# Substitutions in a nanobody designed against a HIT domain-containing protein

Target, a HIT domain-containing protein from Pseudomonadota: MPPIHAVNTAADFALDPRLENDSALIENLPLCQLRKIYCDDVPWFLLVPRVQNISEITHLSPAQQIQLMSEIADVSARIQKEYTPDKMNIAALGNVVAQLHVHIIGRYHTDAAWPKPIWGIITPRPPA

Starting nanobody, numbered sequentially rather than by an antibody scheme: QVQLQQSGGGLVQAGGSLRLSCAASGRTFSKSGVGWFRQAPGKEREFVGGIMGKGNFKTYADSVRGRFTISRDDAKATVYLQMNSLKPEDTAVYYCATDRKDYGSPDESQYAIWGQGTQVTVSS

A model of the two together, with the target as the first chain:
């Protein structure tokens, strides 16, 4: 088993600057930072586990994987309540930013990318 | 030029309720993200809850979740903090704050405009 046992303190965790540039911190959950991407087109949130040196979901301990899924479900329900999307998209990619982060995106049949994934079509617009 | 005017607060018995108000004075407070913070004597200032300006997404500190509710009235340029089931440990000076990012973040460094503070005292 790789040494991916978590260090769950804010002092050991550092958010990738590219994720910080694209989003605002909204809430600290038990495992993740909940962040909102600077985007007006769709409700686009990130969950970033506060675990050092993790790039894949499977690097988290089994207990952390369960906690991550619980937080995904909770945030999804909160987004559905506040934004009434037609569909949720949930994805962890990491091809550009390797630090593990999970996209939670409310989608609308009328949004600019429907029915495609948003990548390459809807992008963050950080404030000046 | 913009100022936040706080009202409400005061002395209340444990288990009681209070509503704090945070109103903009000036021309620029509309659909802004608002954060509520509090500072008890001898303690660091801490986040209580926040509301986004866009989409009205709300978040709360664990210590107040389920007891405190944030709401806004855009017509009055006012954000409210409804505090229910108050406990002596909720005694603090409460501050509202806003910034141009409109997200209601718990990150205190994101806030540029602060209200003057309102004392809340909860007696046992």
């Amino acid at each position: 088993m790789p040494p991916i046992h978590a260090v769950n303190t804010a002092a050991d965790f550092a958010l990738d600057p590219r994720l910080e540039n694209d989003s605002a911190l909204i809430e600290n959950l038990p495992l993740c930072q909940l962040r909102k991407i600077y985007c007006d087109d769709v409700p686009w949130f990130l969950l970033v586990p506060r675990v050092q040196n993790i790039s894949e979901i499977t690097h988290l301990s089994p207990a952390q994987q369960i906690q991550l899924m619980s937080e995904i479900a909770d945030v999804s329900a909160r987004i559905q309540k506040e934004y009434t999307p037609d569909k949720m998209n949930i994805a962890a990619l990491g091809n550009v930013v390797a630090q593990l982060h999970v996209h939670i995106i409310g989608r609308y049949h009328t949004d600019a990318a429907w029915p495609k994934p948003i990548w390459g079509i809807i992008t963050p617009r950080p404030p000046a | 030029q913009v100022q936040l005017q706080q009202s409400g607060g005061g002395l209340v018995q444990a288990g009681g309720s209070l509503r704090l108000s945070c109103a903009a004075s000036g021309r620029t407070f509309s659909k802004s993200g608002v954060g509520w913070f509090r500072q008890a004597p001898g303690k660091e200032r801490e986040f209580v809850g926040g509301i986004m300006g866009k989409g009205n997404f709300k978040t709360y500190a664990d210590s107040v979740r389920g007891r405190f509710t944030i709401s806004r009235d855009d017509a009055k340029a006012t954000v409210y903090l409804q505090m229910n089931s108050l406990k002596p440990e909720d005694t603090a000076v409460y501050y509202c704050a806003t910034d141009r990012k409109d997200y209601g973040s718990p990150d205190e460094s994101q806030y540029a405009i602060w209200g003057q503070g309102t004392q809340v005292t909860v007696s046992s």

All structures and effects on binding are computed predictions, not measurements.

Round 1. Glutamate in place of Asp107, in the nanobody's CDR3, improves predicted binding over the starting design. Aspartate has no stable contact with the target, whereas glutamate lies against Leu25 on a target strand. Since the charge is the same, the gain probably comes from the reach of the extra methylene group. The substitution is carried forward.

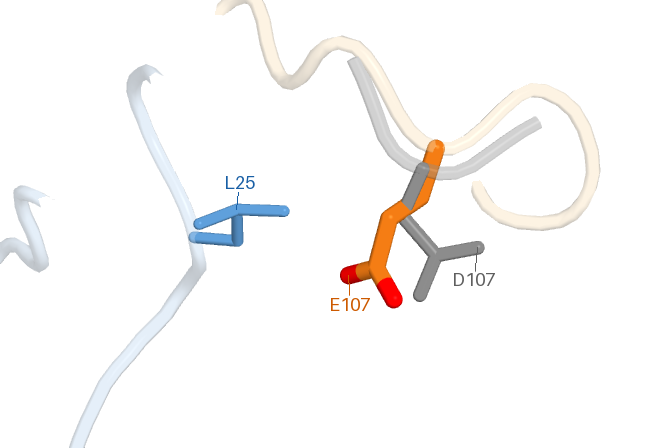
Glutamate (orange) in place of Asp107 (gray), with target Leu25 (blue). Here and below, any dashes link polar atoms that lie close in one sampled model; only those that persist from model to model count as bonds in the text.

Round 2. Glycine in place of Ser105, in CDR3, leaves predicted binding essentially unchanged. Serine hydrogen-bonds to the backbone of target Leu25, while glycine only grazes Leu25 and Ile26. Among other small rearrangements, nanobody Tyr103 gains a hydrogen bond to the same backbone, which may offset the loss. Ser105 is retained.

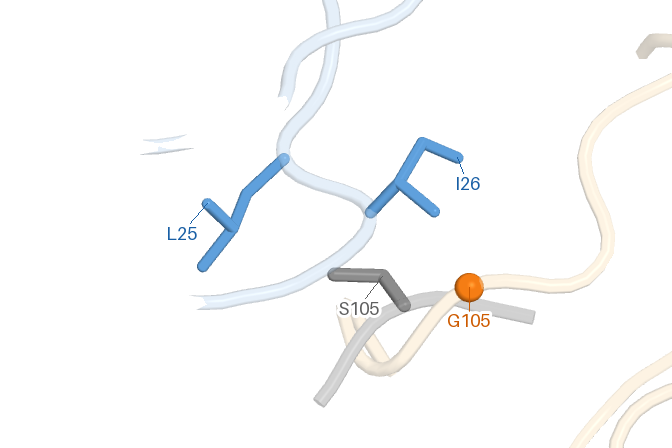
Glycine in place of Ser105, with target Leu25 and Ile26.

Round 3. With glutamate in place of Met52, in CDR2, the variant ranks far worse than the best design so far. Methionine rests on the target's strand residues Ile26, Lys36 and Phe45. Glutamate instead contacts target Tyr83 and hydrogen-bonds to it. A flexible nonpolar side chain probably suits this largely hydrophobic patch better than a carboxylate, which is costly to remove from water. Met52 stays.

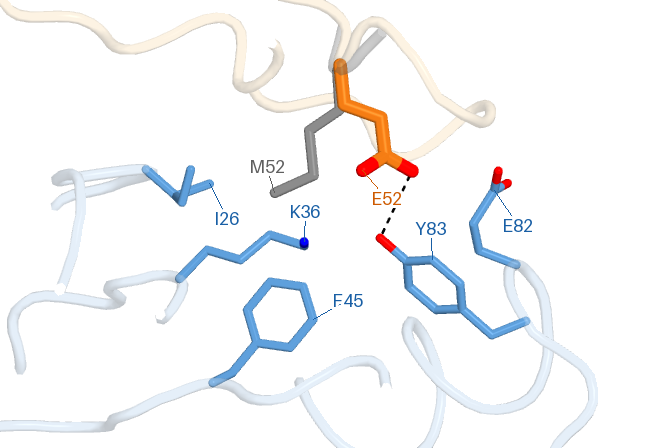
Glutamate in place of Met52, with target Ile26, Lys36, Phe45, Glu82 and Tyr83.

Round 4. Phenylalanine in place of Thr59, in CDR2, greatly reduces predicted binding. Threonine sits against target Ile26 and Glu27 and hydrogen-bonds to Glu27. The variant cannot be placed reliably on the target, so its contacts are unknown. The ring may be too large for this spot, and it has no polar group to offer the glutamate. The substitution is discarded.

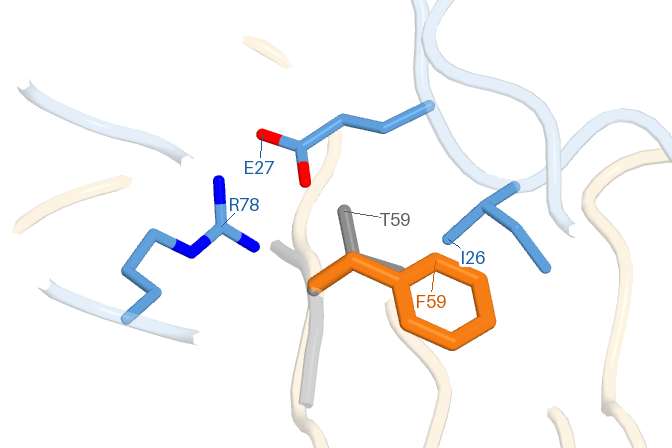
Phenylalanine in place of Thr59, with target Ile26, Glu27 and Arg78.

Round 5. With tyrosine in place of Lys58, in CDR2, predicted affinity falls sharply. Lysine engages the target helix through a backbone hydrogen bond to Arg78 and a salt bridge with Glu82. Tyrosine makes neither and only brushes target Glu27 and Arg78. Neighbouring contacts also change, with nanobody Met52 leaving target Ile26, so the cost may reflect a disturbed loop as well as the lost charge. Lys58 is kept.

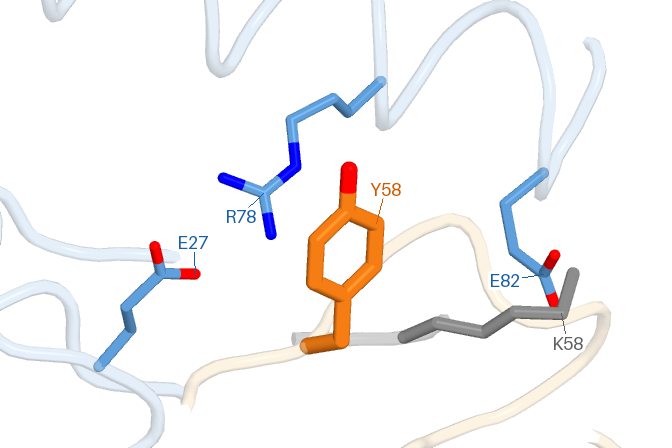
Tyrosine in place of Lys58, with target Glu27, Arg78 and Glu82.

Round 6. Arginine in place of Phe57, in CDR2, is predicted to destabilize the complex severely. The phenyl ring lies between the target's strands (Ile26, Leu34, Phe45) and its helix (Arg78, Ile79, Tyr83). No dependable binding geometry emerges with arginine. The likely explanation is that this mostly nonpolar pocket suits an aromatic ring and accommodates a charge poorly. Phe57 remains.

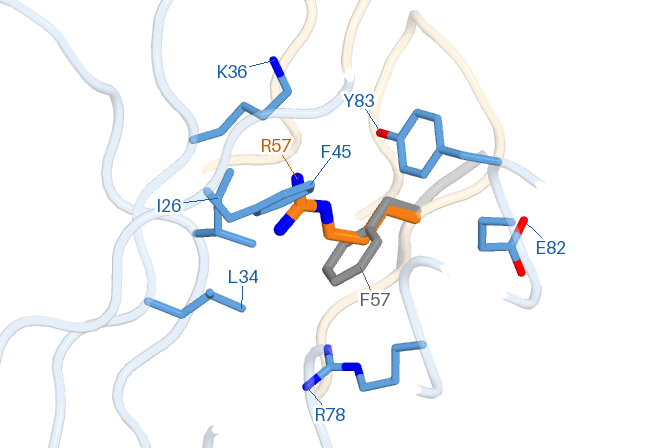
Arginine in place of Phe57, overlaid on the earlier pose, with target Ile26, Leu34, Lys36, Phe45, Arg78, Glu82 and Tyr83.

Round 7. A variant with phenylalanine in place of Gly55 (CDR2) and tryptophan in place of Pro106 (CDR3) ranks far worse. Glycine makes only marginal contact with target Glu82 and Tyr83, and proline rests on target Leu25 and Ile26. The variant's position on the target is uncertain. Either large ring could crowd the interface, but their effects cannot be separated, and neither is adopted.

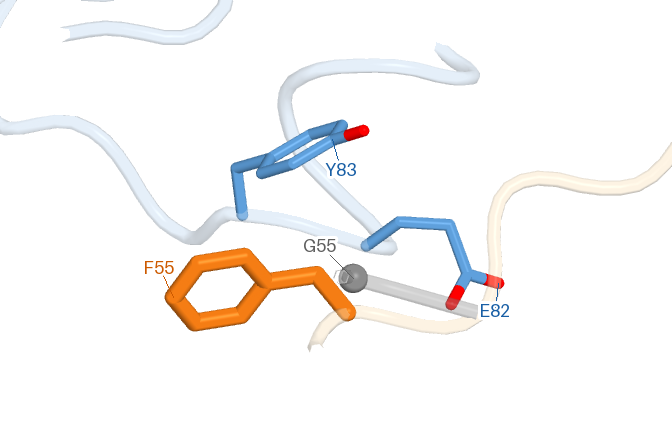
Phenylalanine in place of Gly55, overlaid on the earlier pose, with target Glu82 and Tyr83.

Round 8. With glycine in place of Lys54, in CDR2, predicted affinity rises. The lysine's salt bridge with target Asp40 gives way to a backbone hydrogen bond to target Glu82. Nanobody Met52 exchanges target Lys36 for Glu82 and Tyr83, and nanobody Asn56 gains target Lys81, although nanobody Phe57 loses target Phe45 and Tyr83. Glycine's small size and backbone freedom may let the loop settle against the end of the helix. This becomes the best design so far.

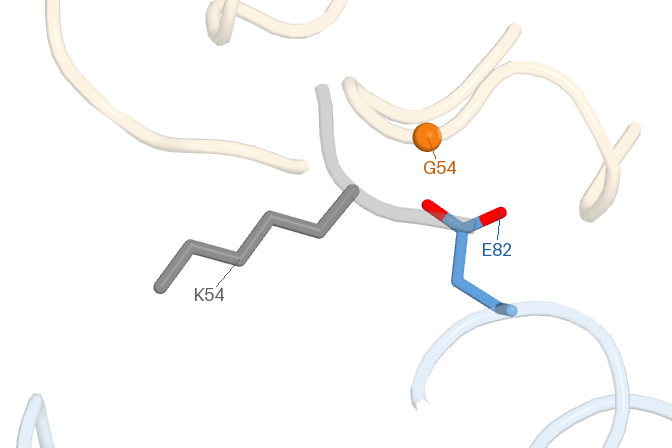
Glycine in place of Lys54, with target Glu82 and the previous nanobody overlaid on the new pose.

Round 9. With lysine in place of Thr59, the nanobody is predicted to bind much more weakly. Threonine touches target Glu27 and hydrogen-bonds to it. Lysine could in principle pair with that glutamate, yet no reliable complex is obtained. Its length may be a poor fit, or nearby target Arg78 may repel it. Thr59 is retained.

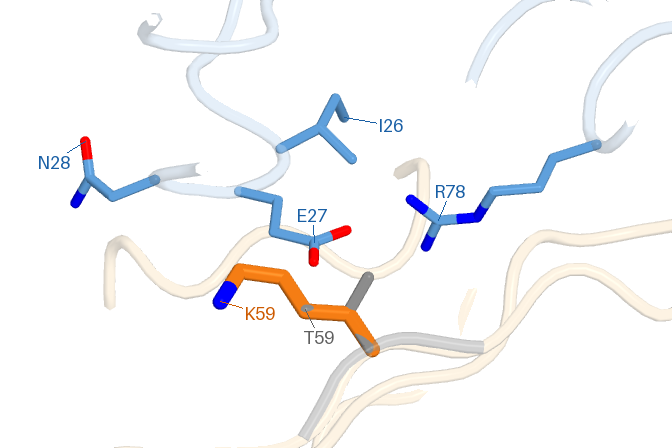
Lysine in place of Thr59, overlaid on the earlier pose, with target Ile26, Glu27, Asn28 and Arg78.

Round 10. Threonine in place of Lys58 strongly reduces predicted binding. Both residues make the backbone hydrogen bond to target Arg78, so the direct contacts do not explain the result. Elsewhere, nanobody Gly54 loses its hydrogen bond to target Glu82, and nanobody Met52 moves from target Glu82 and Tyr83 back to Lys36. As in round 5, this position appears to influence how the whole loop sits. The substitution is dropped.

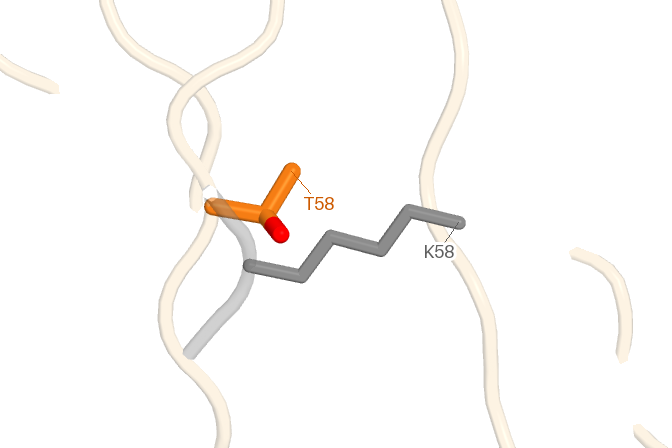
Threonine in place of Lys58, with no target residue near enough to be drawn.

Round 11. Tyrosine in place of Glu107 ranks far worse than the best design so far. Glutamate lies against target Leu25, while the tyrosine variant has no well-defined placement. Although an aromatic ring can pack well on leucine, its bulk or the loss of the negative charge shared by aspartate and glutamate may be unfavorable here. Glu107 stays.

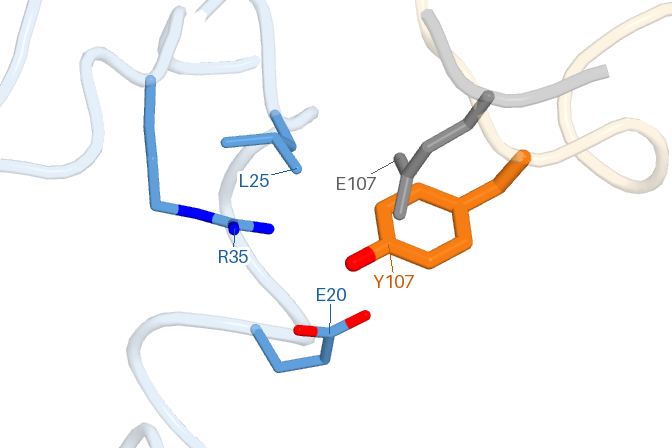
Tyrosine in place of Glu107, with target Glu20, Leu25 and Arg35.

Round 12. With serine in place of Asn56, in CDR2, predicted affinity falls steeply. Asparagine leans on target Lys81 and makes a backbone hydrogen bond to target Glu82. The variant's contacts cannot be assigned with confidence. Serine could make the same backbone bond, so the cause may be its shorter reach or the loss of asparagine's ability to adopt unusual turn conformations. Asn56 is kept.

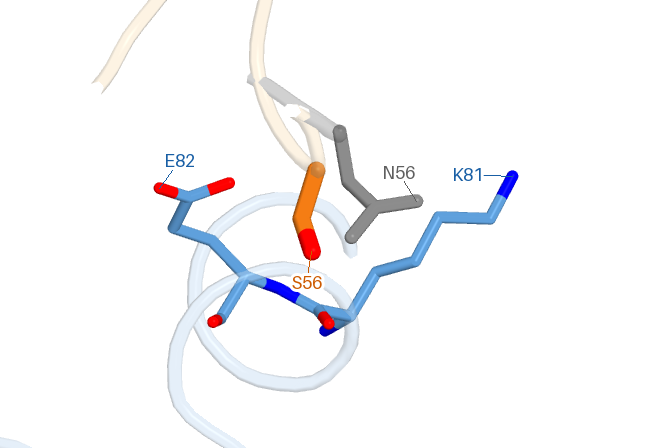
Serine in place of Asn56, overlaid on the earlier pose, with target Lys81 and Glu82.

Round 13. Tyrosine in place of both Gly55 and Ser105 is predicted to destabilize the complex greatly. Glycine lightly touches target Glu82, and serine hydrogen-bonds to the backbone of target Leu25. With both enlarged, no trustworthy arrangement is found. Crowding is plausible at either site, but this round does not distinguish between them. Neither substitution is carried forward.

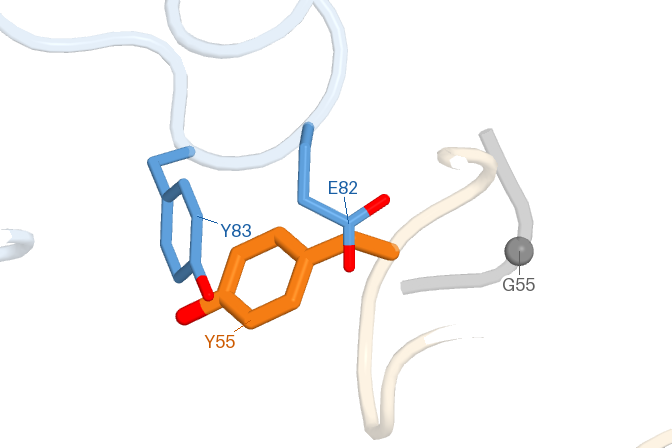
Tyrosine in place of Gly55, overlaid on the earlier pose, with target Glu82 and Tyr83.

Round 14. Arginine in place of Lys101 together with alanine in place of Gly104, both in CDR3, improves predicted binding. Lysine only skims the target's loop residues Tyr38 and Pro127, whereas arginine packs against Tyr38, a pairing that suits its flat, cationic guanidinium group. Alanine, like glycine, has little contact with target Leu25 and Ile26, but may stiffen the loop. The gain comes although nanobody Met52 loses target Tyr83 and nanobody Thr59 loses its hydrogen bond to target Glu27. Neither substitution can be credited alone, and both are carried forward.

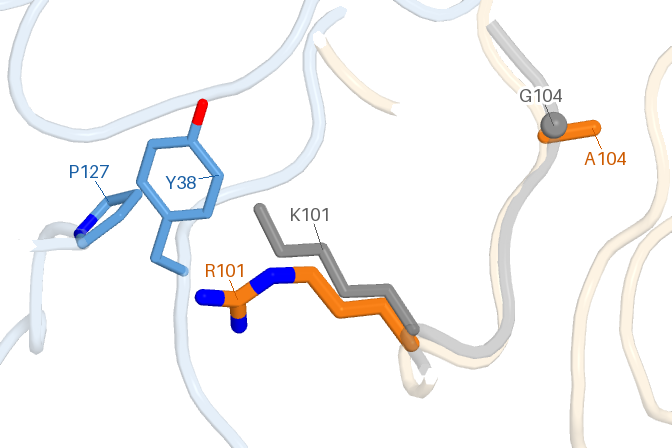
Arginine in place of Lys101 and alanine in place of Gly104, with target Tyr38 and Pro127.

Round 15. Aspartate in place of Glu107, the reverse of round 1, leaves predicted affinity about the same. The shorter side chain gives up its contact with target Leu25, and nanobody Arg101 also loses its packing on target Tyr38. Neither contact therefore seems essential in this design, and the earlier advantage of glutamate appears to depend on the surrounding sequence. The best design so far keeps Glu107.

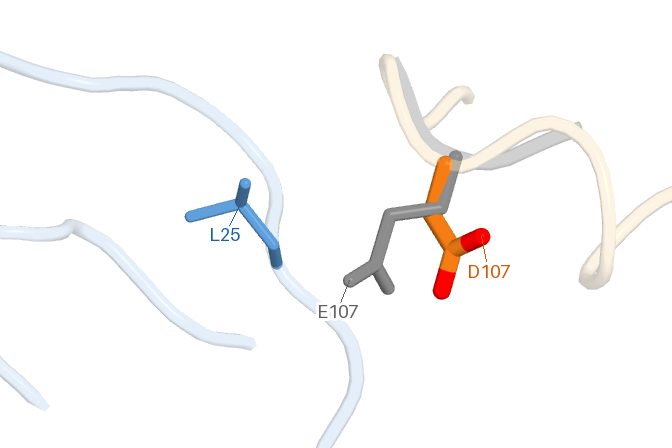
Aspartate in place of Glu107, with target Leu25.

Round 16. With phenylalanine in place of Ser105, the nanobody is predicted to bind far more weakly. The hydrogen bond to the backbone of target Leu25 is replaced by ring contacts with target Ala24, Lys36 and Tyr38, and the nanobody shifts. Its Phe57 and Lys58 lose their backbone hydrogen bonds to target Glu82 and Arg78, although its Asn56 forms new bonds to both. Because glycine is tolerated in round 2, bulk is a likelier cause than the missing hydroxyl. Ser105 remains.

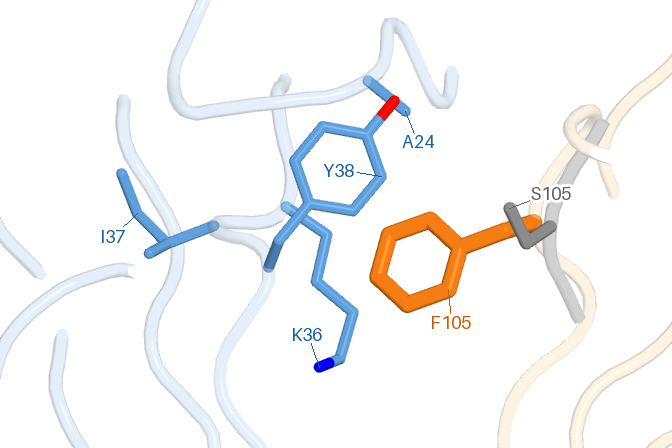
Phenylalanine in place of Ser105, with target Ala24, Lys36, Ile37 and Tyr38 and the previous nanobody overlaid on the new pose.

Round 17. Tyrosine in place of Gly55, this time alone, ranks far worse. In the best design so far, this glycine makes a backbone hydrogen bond to target Glu82. Tyrosine instead lies against target Tyr83, while nanobody Gly54 and Asn56 lose their own backbone bonds to Glu82 and Asn56 leaves target Lys81. New contacts with the target's strands do not compensate. A large ring probably keeps the turn from fitting closely against the helix, which is consistent with rounds 7 and 13. Gly55 is retained.

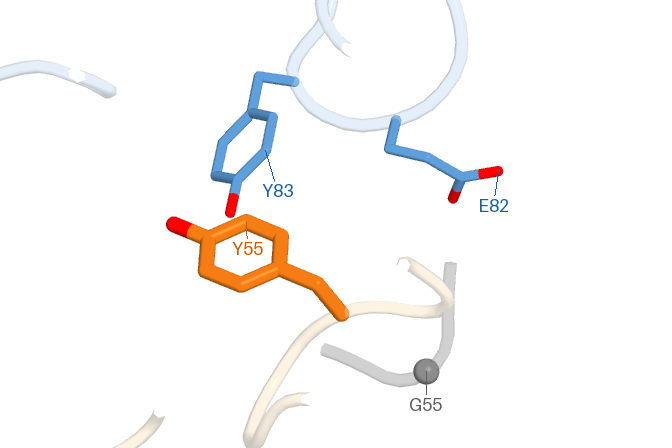
Tyrosine in place of Gly55, with target Glu82 and Tyr83 and the previous nanobody overlaid on the new pose.

Round 18. Tyrosine in place of Thr59 reduces predicted binding. Threonine rests on target Glu27, while tyrosine covers both Glu27 and Ile26, and nanobody Phe57 loses its own contact with Ile26. The larger residue may compete with Phe57 for the same surface. Together with the phenylalanine and lysine variants, this suggests that position 59 has limited room. The substitution is not adopted.

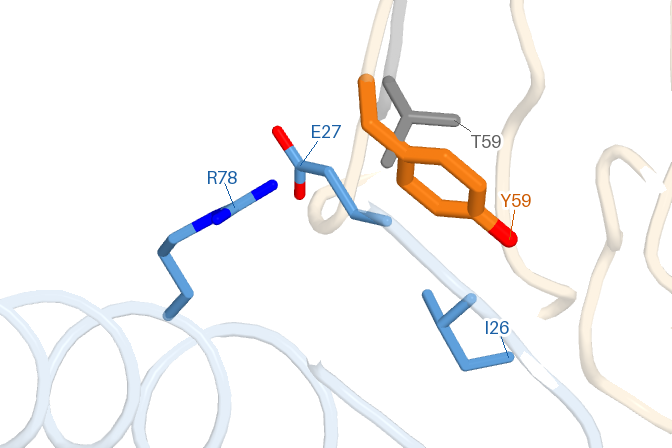
Tyrosine in place of Thr59, with target Ile26, Glu27 and Arg78.

The best design overall is that of round 14, with glycine in place of Lys54, arginine in place of Lys101, alanine in place of Gly104 and glutamate in place of Asp107. It ranks far better than the starting nanobody, and its interface is predicted with confidence.

Final nanobody: QVQLQQSGGGLVQAGGSLRLSCAASGRTFSKSGVGWFRQAPGKEREFVGGIMGGGNFKTYADSVRGRFTISRDDAKATVYLQMNSLKPEDTAVYYCATDRRDYASPEESQYAIWGQGTQVTVSS

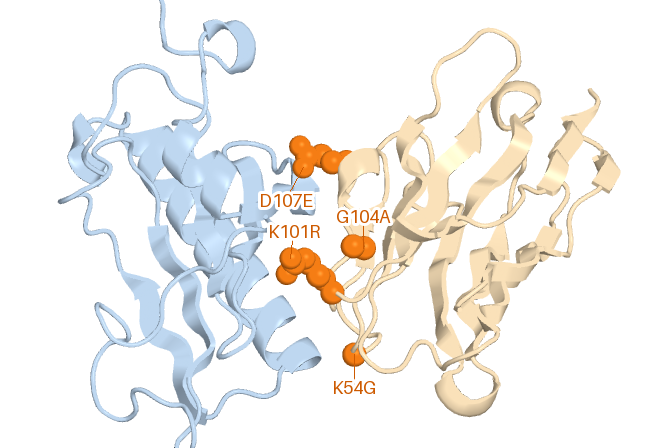
The final complex, with the target in pale blue, the nanobody in pale orange and the side chains that differ from the start as orange spheres.

Against this target, the predictions favor a CDR2 that combines nonpolar packing with a close backbone fit. Nanobody Met52 and Phe57 cover the patch formed by target Ile26, Leu34 and Phe45, and both are preferred to the charged replacements tried. Nanobody residues 54 to 57 make backbone hydrogen bonds to target Glu82, and residue 58 makes one to target Arg78. This fit is best served by glycine at 54 and 55, asparagine at 56 and lysine at 58, with a compact threonine at 59 beside target Glu27.

In CDR3, the predictions favor a small residue at 105, an acidic one at 107, and Arg101 paired with Ala104. Nanobody Tyr103 and Pro106 lie along the target strand from Ala24 to Ile26, nanobody Asp102 bonds to target Lys36 and Tyr83, and nanobody Gln110 hydrogen-bonds to target Tyr38, although none of these four is varied alone. The main things to avoid are charge on the hydrophobic patch and bulky side chains at nanobody positions 55, 59, 105 and 107. Even where a large ring gains contacts of its own, predicted binding is reduced, apparently because CDR2 no longer sits as well against the target.